Side-Chain Substitutions in an Antibody Fv Directed at FliT

The surface that this antibody Fv covers on the flagellar protein FliT, from Thermotogales, is helical and rich in charge, with histidines and a few aliphatic side chains lying among acidic and basic residues. All structures and effects on binding described here come from computation, and none is measured.

Target sequence: MLNFKRKLSKVLDLTKELYEILNHMLDSDLTDEEHLKRFDEVLTLRGKILKELKDSKNVPRNLDNMRIEIENYERRIVERLRLMKEKMLKELETNSQTLEILKKYSKVFRVSDDRLKTKFDKEA

Starting Fv: VH: EVQLVESGGGLVQPGGSLRLSCAASGYTIDDGIMNWVRQAPGKGLEWVGMIDHNFGRIRYNQKFKDRFTISVDKSKNTLYLQMNSLRAEDTAVYYCARNRGNAYFSGLGYWGQGTLVTVSS VL: DIQMTQSPSSLSASVGDRVTITCRASKTISSFLAWYQQKPGKAPKLLIYSASKLESGVPSRFSGSGSGTDFTLTISSLQPEDFATYYCQQNSYTTVTFGQGTKVEIK

Backbone model:
Amino acid sequence: MLNFKRKLSKVLDLTKELYEILNHMLDSDLTDEEHLKRFDEVLTLRGKILKELKDSKNVPRNLDNMRIEIENYERRIVERLRLMKEKMLKELETNSQTLEILKKYSKVFRVSDDRLKTKFDKEA
Amino acid sequence: EVQLVESGGGLVQPGGSLRLSCAASGYTIDDGIMNWVRQAPGKGLEWVGMIDHNFGRIRYNQKFKDRFTISVDKSKNTLYLQMNSLRAEDTAVYYCARNRGNAYFSGLGYWGQGTLVTVSS
Amino acid sequence: DIQMTQSPSSLSASVGDRVTITCRASKTISSFLAWYQQKPGKAPKLLIYSASKLESGVPSRFSGSGSGTDFTLTISSLQPEDFATYYCQQNSYTTVTFGQGTKVEIK
Repeated sequence: MLNFKRKLSKVLDLTKELYEILNHMLDSDLTDEEHLKRFDEVLTLRGKILKELKDSKNVPRNLDNMRIEIENYERRIVERLRLMKEKMLKELETNSQTLEILKKYSKVFRVSDDRLKTKFDKEA
Repeated sequence: EVQLVESGGGLVQPGGSLRLSCAASGYTIDDGIMNWVRQAPGKGLEWVGMIDHNFGRIRYNQKFKDRFTISVDKSKNTLYLQMNSLRAEDTAVYYCARNRGNAYFSGLGYWGQGTLVTVSS
Repeated sequence: DIQMTQSPSSLSASVGDRVTITCRASKTISSFLAWYQQKPGKAPKLLIYSASKLESGVPSRFSGSGSGTDFTLTISSLQPEDFATYYCQQNSYTTVTFGQGTKVEIK
């Protein structure tokens, strides 16, 4: 009973954190590797606790409000993940265009770069 | 009701060591994110470091990484800050604080009253 | 590291005035910003978290706004008990950084 309620409350807290991380990454110009790492860690821990709750035999009835709140956050997370996917695809398209421009200009300097690299590699 | 009580402050000579304690009640200290924050007299707040119990992760302000160590004693529900090689500029009130909602990217929702450390000859 | 700059460093205002304090981050912190009130001899108290969310028990005259790099704390009608120093704080990365503080004096 007490252990089940404590675990469910932790799932709610972790679910809220996932939502906040997604909102941060949607508001940023660039996706931050540290926020992605934290998102993955929180998602993994949440999944572990949910599995433990699923294996429990005695489910208290007075926790329905907390379950509903978790489900509401889960729906919002799914919506935010869809928006994040769209943002990341747009960023990849923009970066590909920038890379093509840089490739065009780097051809102007390719002979100089190759000679410098070969010289440094031999002296290193 | 979450309560945090710091202790172990006092007068210490430069080069000395001191261990601060933060006793928690109203929650289990190994279930969340705990911080140390200091404030020199008349100055602003400065983050010292944190422990995230969910992932066994400790992070420090780089300024203190080589001299200060954060640890926990689960049996006493107590957070510690071990301070070594103390200097005059380490004179401050030291607070322990817990993140709101156990979330990594949230504010510090619970604070102790602080303990004064004075480093002087 | 992310630097947090508050403006102004201090201000004087009368009871009933609208007070605005700003905080600027050196890079985007999205909405991972908190505001604290600290009275002399006391620990800081959390007012606002996630840039705009009011902590439980905090009067509704306090509000926060902003995202990205520019954030504002507003006190809509200053009260005598609001005399304090206010700090912003970010923790959108692996470290925590506070602004230098804004002292609000009543006069």

The prefixes H: and L: mark the binder's heavy and light chains, and unprefixed residues belong to FliT. Numbering is sequential along each chain and follows no antibody scheme.

In the starting model, H:Asp31 forms salt bridges with Arg6 and Lys10, while CDR-H2 lies against Arg38, Glu41, Val42 and Leu45. CDR-H3 meets Glu17, Ile21 and Arg38, and the light chain covers Glu20, His24, Glu34 and His35. Each design is made from the running best and compared with it.

The first design combines H:Ala103Ser/L:Phe32Trp, changing a CDR-H3 alanine that rests on Glu17 and a CDR-L1 ring that lies against Glu20 and His24. The predicted effect is neutral, and the starting Fv is retained. The serine only grazes Glu17, while the tryptophan meets His24 and His35, so contacts seem to be exchanged without net gain.

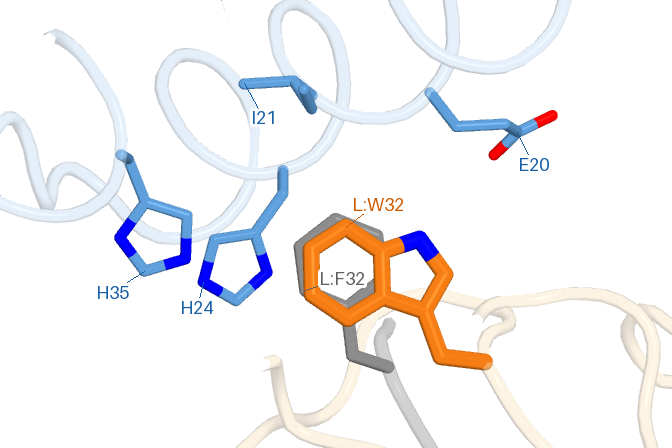
L:Phe32Trp beside Glu20, Ile21, His24 and His35, with the old side chain gray, the new one orange and target residues blue. The close-ups each come from a single predicted structure, whose polar contacts are dashed; the text goes by what most predictions agree on, which may be fewer bonds.

H:Tyr104Arg/L:Ser50Lys replaces a CDR-H3 tyrosine packed against Arg38 and a CDR-L2 serine with no stable contact. Here the predicted effect is negative, and the Fv cannot be placed reliably. An arginine near Arg38 may be repelled, although the lysine could also contribute.

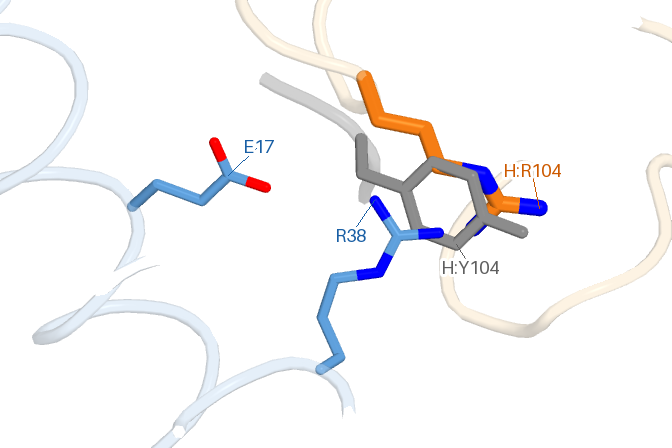
H:Tyr104Arg with Glu17 and Arg38.

In CDR-H3, H:Phe105Glu exchanges a ring resting on Ile21 for a carboxylate. The predicted effect is negative. No dependable pose emerges, but a charge would plausibly suit neither the nonpolar Ile21 nor the nearby Glu17 and Glu20.

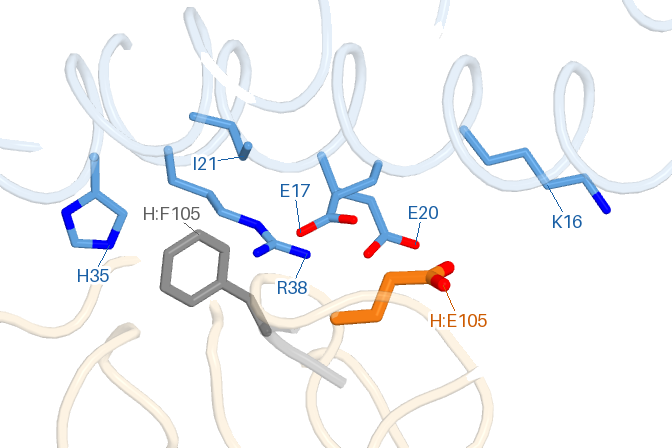
H:Phe105Glu, laid onto the earlier design's pose, near Glu17, Glu20 and Ile21.

H:Asp52Asn/H:Phe55Ile alters CDR-H2, where the aspartate forms a salt bridge with Arg38 and the phenylalanine spans Arg38, Glu41, Val42 and Leu45. The pair has a negative predicted effect and leaves the binding geometry uncertain. Loss of the charge pair is a likely cause, though it cannot be separated from loss of the ring.

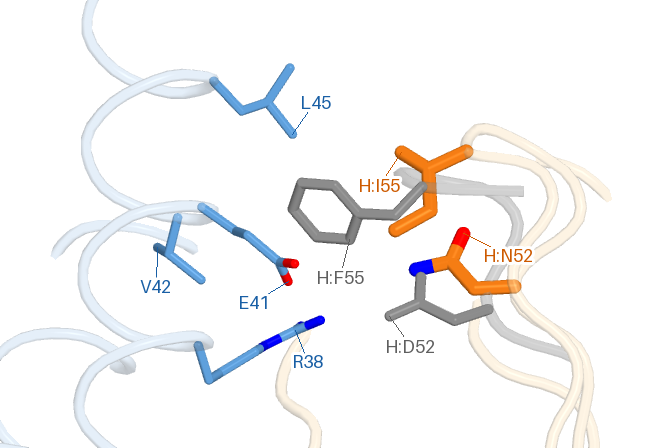
H:Asp52Asn/H:Phe55Ile, laid onto the earlier design's pose, with Arg38, Glu41, Val42 and Leu45.

H:Asn102Tyr enlarges a CDR-H3 residue that only brushes Asp13 and Glu17. Its predicted effect is positive, and this design becomes the running best. The tyrosine lies against Lys10, whose long aliphatic stem can accommodate a ring. That packing apparently outweighs the loss of the hydrogen bond from H:Asn54 to Lys10 and of the contact between H:Phe55 and Val42.

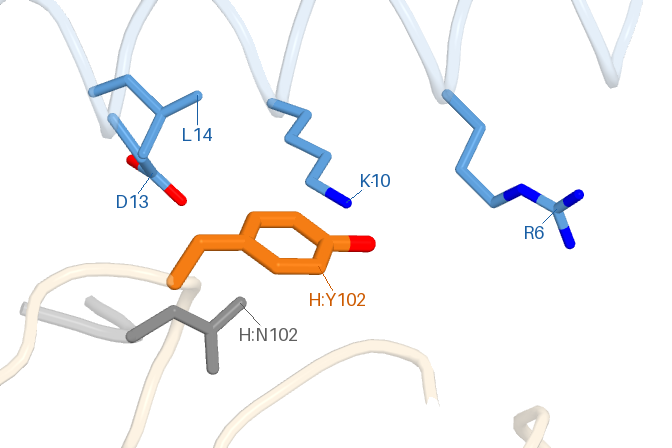
H:Asn102Tyr among Arg6, Lys10, Asp13 and Leu14.

In CDR-L3, L:Tyr93Asp replaces a ring that now leans on Arg38. The predicted effect is neutral, so the tyrosine stays. The aspartate scarcely reaches His35, but H:Phe105 trades Glu20 for His35 and L:Ser92 gains a backbone hydrogen bond to that histidine, which may compensate.

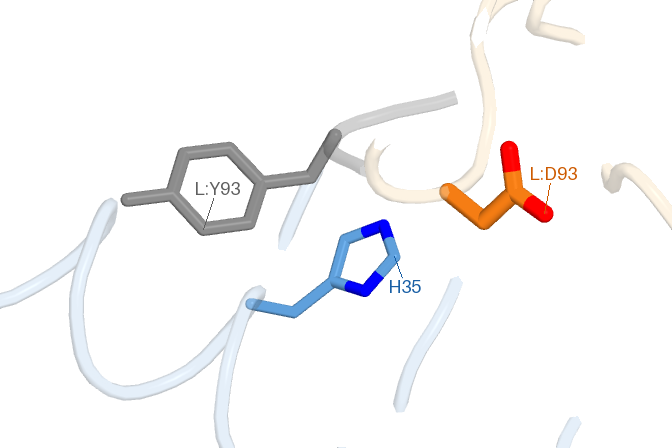
L:Tyr93Asp near His35, with the old binder laid onto the new pose.

L:Ser30Tyr changes a CDR-L1 serine that both hydrogen-bonds to His24 and packs against it. The result is a negative predicted effect, with no trustworthy placement of the Fv. A site that fits a short hydroxyl side chain may lack room for a phenol ring.

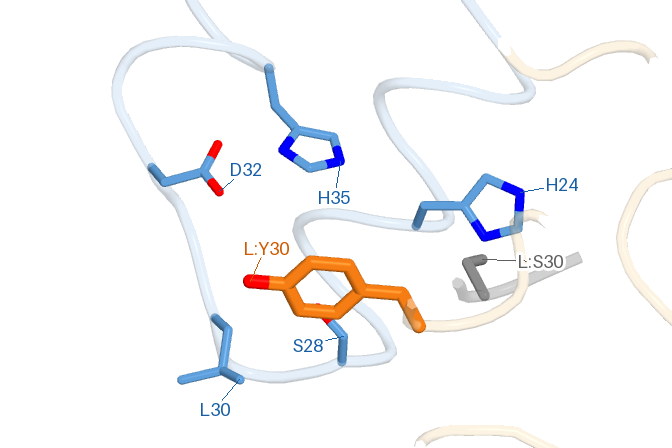
L:Ser30Tyr with His24, Ser28, Leu30, Asp32 and His35.

H:Ser106Tyr/L:Phe32Trp changes a CDR-H3 serine without a steady partner and the CDR-L1 phenylalanine resting on His24. The predicted effect is positive, and both substitutions are carried forward. H:Tyr106 packs against Asp13 and hydrogen-bonds to it, while L:Trp32 covers Glu20 as well as His24. Elsewhere, H:Asn54 regains Lys10 and H:Phe55 regains Val42, though L:Ser30 loses its packing on His24. The tryptophan's earlier appearance in a neutral pair hints that the tyrosine matters, but neither is tested alone.

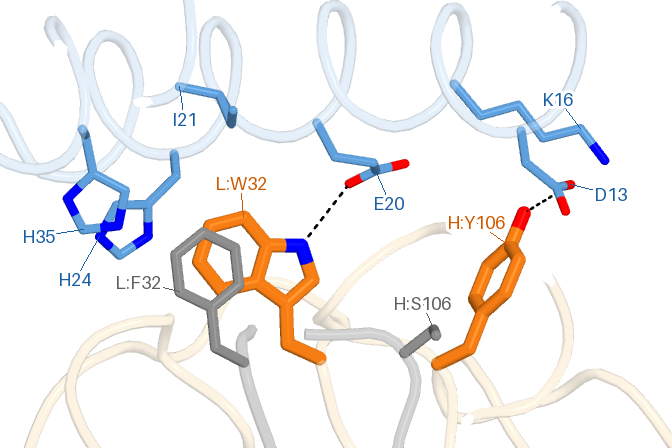
H:Ser106Tyr/L:Phe32Trp with Asp13, Lys16, Glu20 and His24.

L:Lys53Asn shortens a CDR-L2 side chain that just reaches Tyr73. With a neutral predicted effect, it is not retained. The asparagine finds no lasting partner, suggesting that this peripheral contact contributes little.

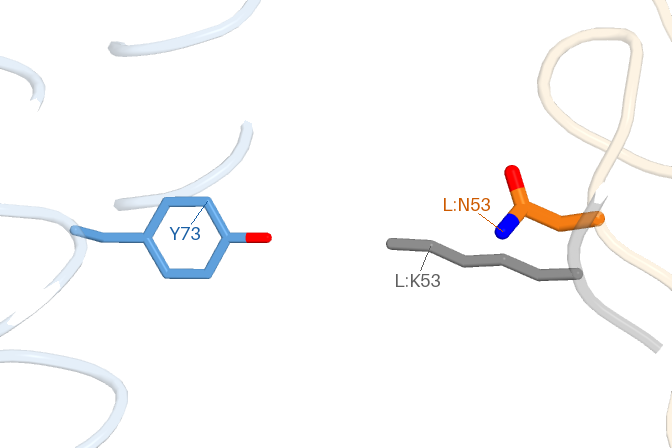
L:Lys53Asn and Tyr73.

H:Arg57Gln/L:Ser30Asn replaces a CDR-H2 arginine that pairs with Glu41, close to the like charge of Lys37, and the serine bonded to His24. Together they have a negative predicted effect. The glutamine hydrogen-bonds to Arg38 and Glu41, while the asparagine merely skims Asn23, His24 and Asp27. Any relief from repulsion by Lys37 seems too small to repay the lost salt bridge and serine hydrogen bond.

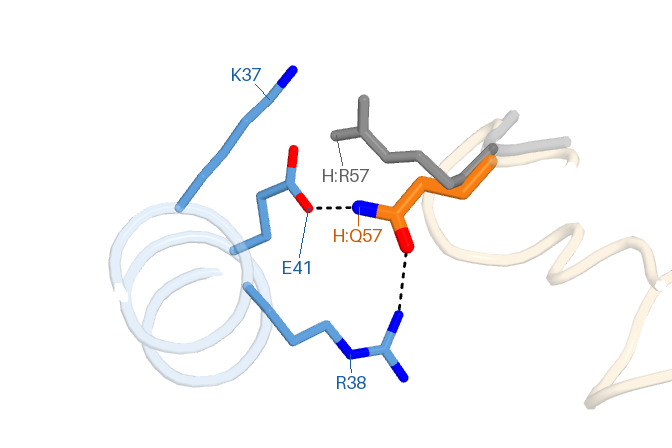
H:Arg57Gln beside Lys37, Arg38 and Glu41.

H:Tyr102Met revisits the tyrosine that now lies on Lys10 and Asp13 and makes a backbone hydrogen bond to the latter. The predicted effect is negative. Methionine touches the same residues but lacks that bond, and a new hydrogen bond from H:Tyr104 to His35 does not make up the difference. The rigid ring may position the loop better than a flexible chain does.

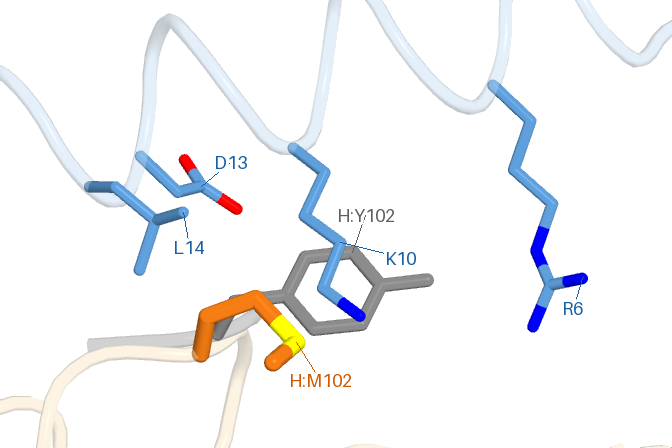
H:Tyr102Met among Arg6, Lys10, Asp13 and Leu14.

H:Arg57Ile/L:Trp32Phe removes the arginine paired with Glu41 and reverts the tryptophan covering Glu20 and His24. For this design the predicted effect is negative, and the pose shifts. The isoleucine hardly meets Leu45, and the phenylalanine settles against Glu17, Glu20, Ile21 and Arg38. H:Arg59 loses its salt bridge to Glu34, H:Tyr104 its packing on Arg38, and L:Ser30 its bond to His24. Either substitution could drive this rearrangement, though both designs lacking H:Arg57 fare worse.

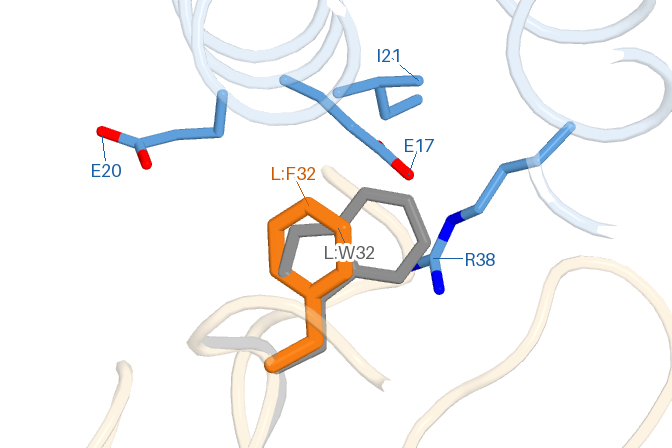
L:Trp32Phe with Glu17, Glu20, Ile21 and Arg38, the old binder laid onto the new pose.

L:Tyr93Arg puts a cation in place of the CDR-L3 ring beside Arg38. The predicted effect is strongly negative. The new arginine hydrogen-bonds to His24, and L:Ser30 loses its own bond there. Since aspartate is tolerated at this position in an earlier background, the likelier problem is positive charge near Arg38 or competition for His24, more than the missing ring.

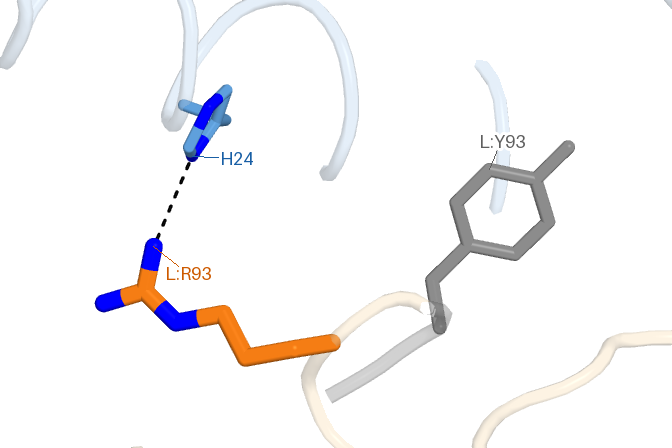
L:Tyr93Arg and His24, with the old binder laid onto the new pose.

H:Asp31Tyr/H:Phe55Val changes the CDR-H1 aspartate paired with Lys10 and the ring spanning Arg38, Glu41, Val42 and Leu45. On balance the predicted effect is neutral, and the running best stands. The tyrosine hydrogen-bonds to the Met1 backbone and rests on Leu2, the valine keeps only Glu41, and H:Arg57 gains packing against Lys37. These new contacts may offset those surrendered.

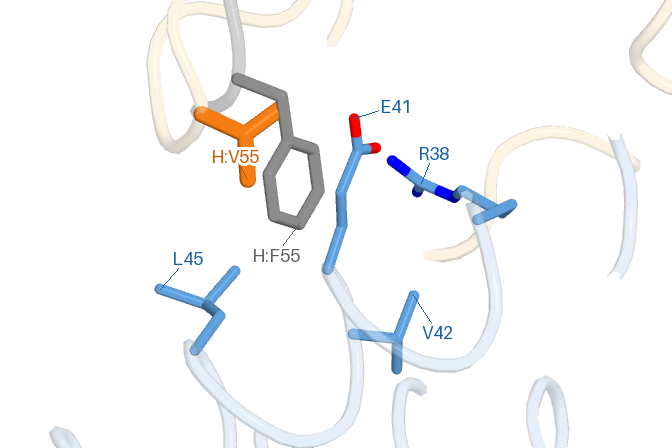
H:Phe55Val with Arg38, Glu41, Val42 and Leu45.

H:Asp52Asn/H:Tyr104Val alters the aspartate bridging to Arg38 and the tyrosine lying across Glu17, Ile21 and Arg38. A large negative effect is predicted. The asparagine retains only a glancing contact with Arg38, as does the valine with Glu17 and Arg38. Although L:Tyr93 gains Ile21, H:Arg57 now sits near the like charge of Arg38. Depriving that target arginine of both a countercharge and an aromatic neighbor probably explains the penalty.

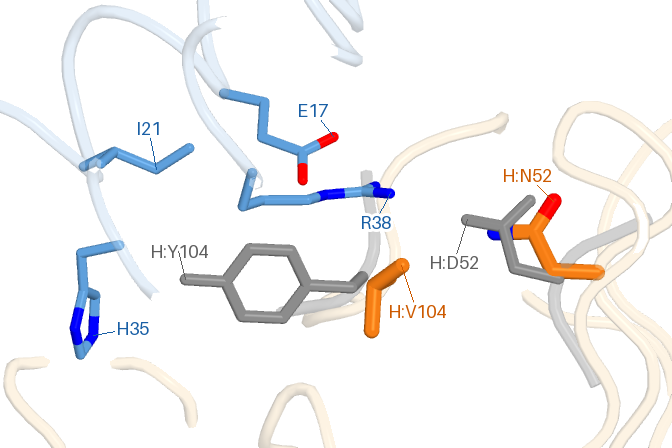
H:Asp52Asn/H:Tyr104Val with Glu17, Ile21, His35 and Arg38.

H:Gly101Pro/L:Thr28Tyr replaces a CDR-H3 glycine in faint contact with Asp13 and a CDR-L1 threonine resting on the target's Ser28. The predicted effect is strongly negative. The tyrosine reaches Asp27 and Ser28, L:Tyr93 gains Ile21, and the proline still only grazes Asp13, but H:Tyr102 loses its backbone hydrogen bond to Asp13. Proline may forbid a loop shape that glycine allows, although its role is not isolated.

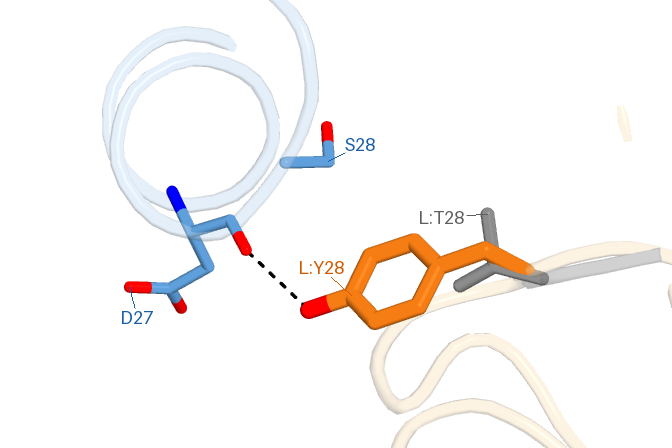
L:Thr28Tyr beside Asp27 and Ser28, with the old binder laid onto the new pose.

H:Asn54Ser/H:Phe55Val shrinks adjacent CDR-H2 residues: the asparagine bonded to Lys10 and touching Leu45, and the ring over Arg38, Glu41, Val42 and Leu45. The predicted effect is positive, making this the running best. Serine preserves the asparagine's contacts, and valine meets Glu41 and Leu45. H:Arg57 gains a salt bridge to Glu34, H:Ala103 reaches Asp13, and H:Tyr104 gives up Arg38 while gaining a backbone hydrogen bond to Glu17. The smaller pair may let neighboring loops settle more favorably, but neither substitution can be credited alone.

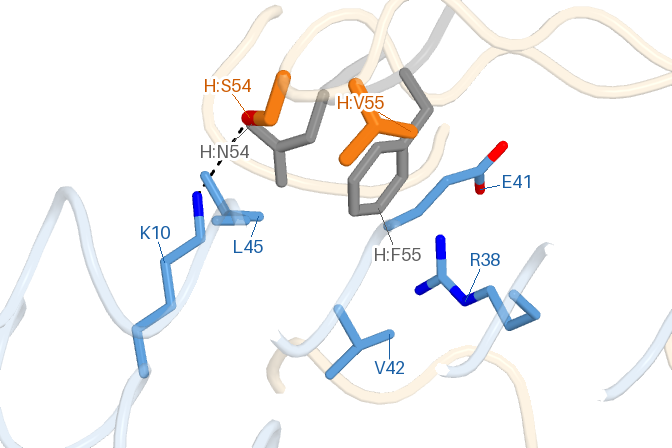
H:Asn54Ser/H:Phe55Val with Lys10, Arg38, Glu41, Val42 and Leu45.

This last design is the best overall and carries H:Asn54Ser/H:Phe55Val/H:Asn102Tyr/H:Ser106Tyr/L:Phe32Trp. Relative to the start, the combined predicted effect is strongly positive, although confidence in the modelled interface is moderate.

Final Fv: VH: EVQLVESGGGLVQPGGSLRLSCAASGYTIDDGIMNWVRQAPGKGLEWVGMIDHSVGRIRYNQKFKDRFTISVDKSKNTLYLQMNSLRAEDTAVYYCARNRGYAYFYGLGYWGQGTLVTVSS VL: DIQMTQSPSSLSASVGDRVTITCRASKTISSWLAWYQQKPGKAPKLLIYSASKLESGVPSRFSGSGSGTDFTLTISSLQPEDFATYYCQQNSYTTVTFGQGTKVEIK

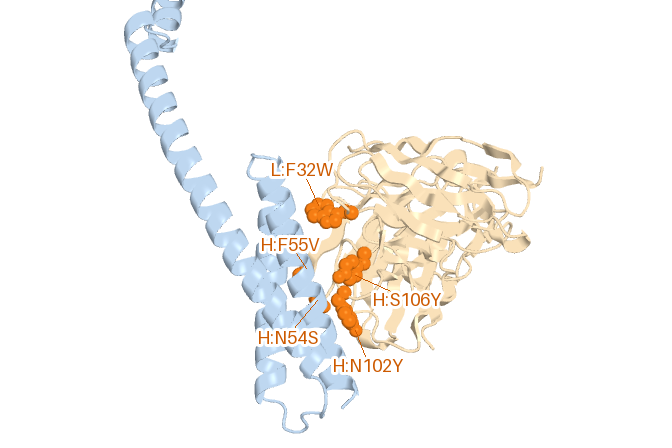
The final complex, with FliT pale blue, the Fv pale orange and side chains that differ from the start as orange spheres.

Against this face of FliT, the predictions favor aromatic packing supported by matched charges. The clearest preference is for H:Tyr102 over Lys10 and Asp13, where asparagine and methionine both do less well. H:Phe105 near Glu17 and Glu20 is preferred to an acid, while H:Tyr106 on Asp13 and L:Trp32 over Glu20 and His24 are favored as a pair. The best model keeps an acid at H:Asp52 for Arg38, and bases at H:Arg57 and H:Arg59 for the patch formed by Glu34 and Glu41. Small side chains suit L:Ser30 beside His24 and, together, H:Ser54 and H:Val55 beside Leu45.

The predictions disfavor a bulky ring in place of L:Ser30 and arginine in place of L:Tyr93. On the weaker evidence of paired substitutions, they also argue against neutralizing H:Asp52 or H:Arg57, replacing the ring of H:Tyr104, or putting proline in place of H:Gly101.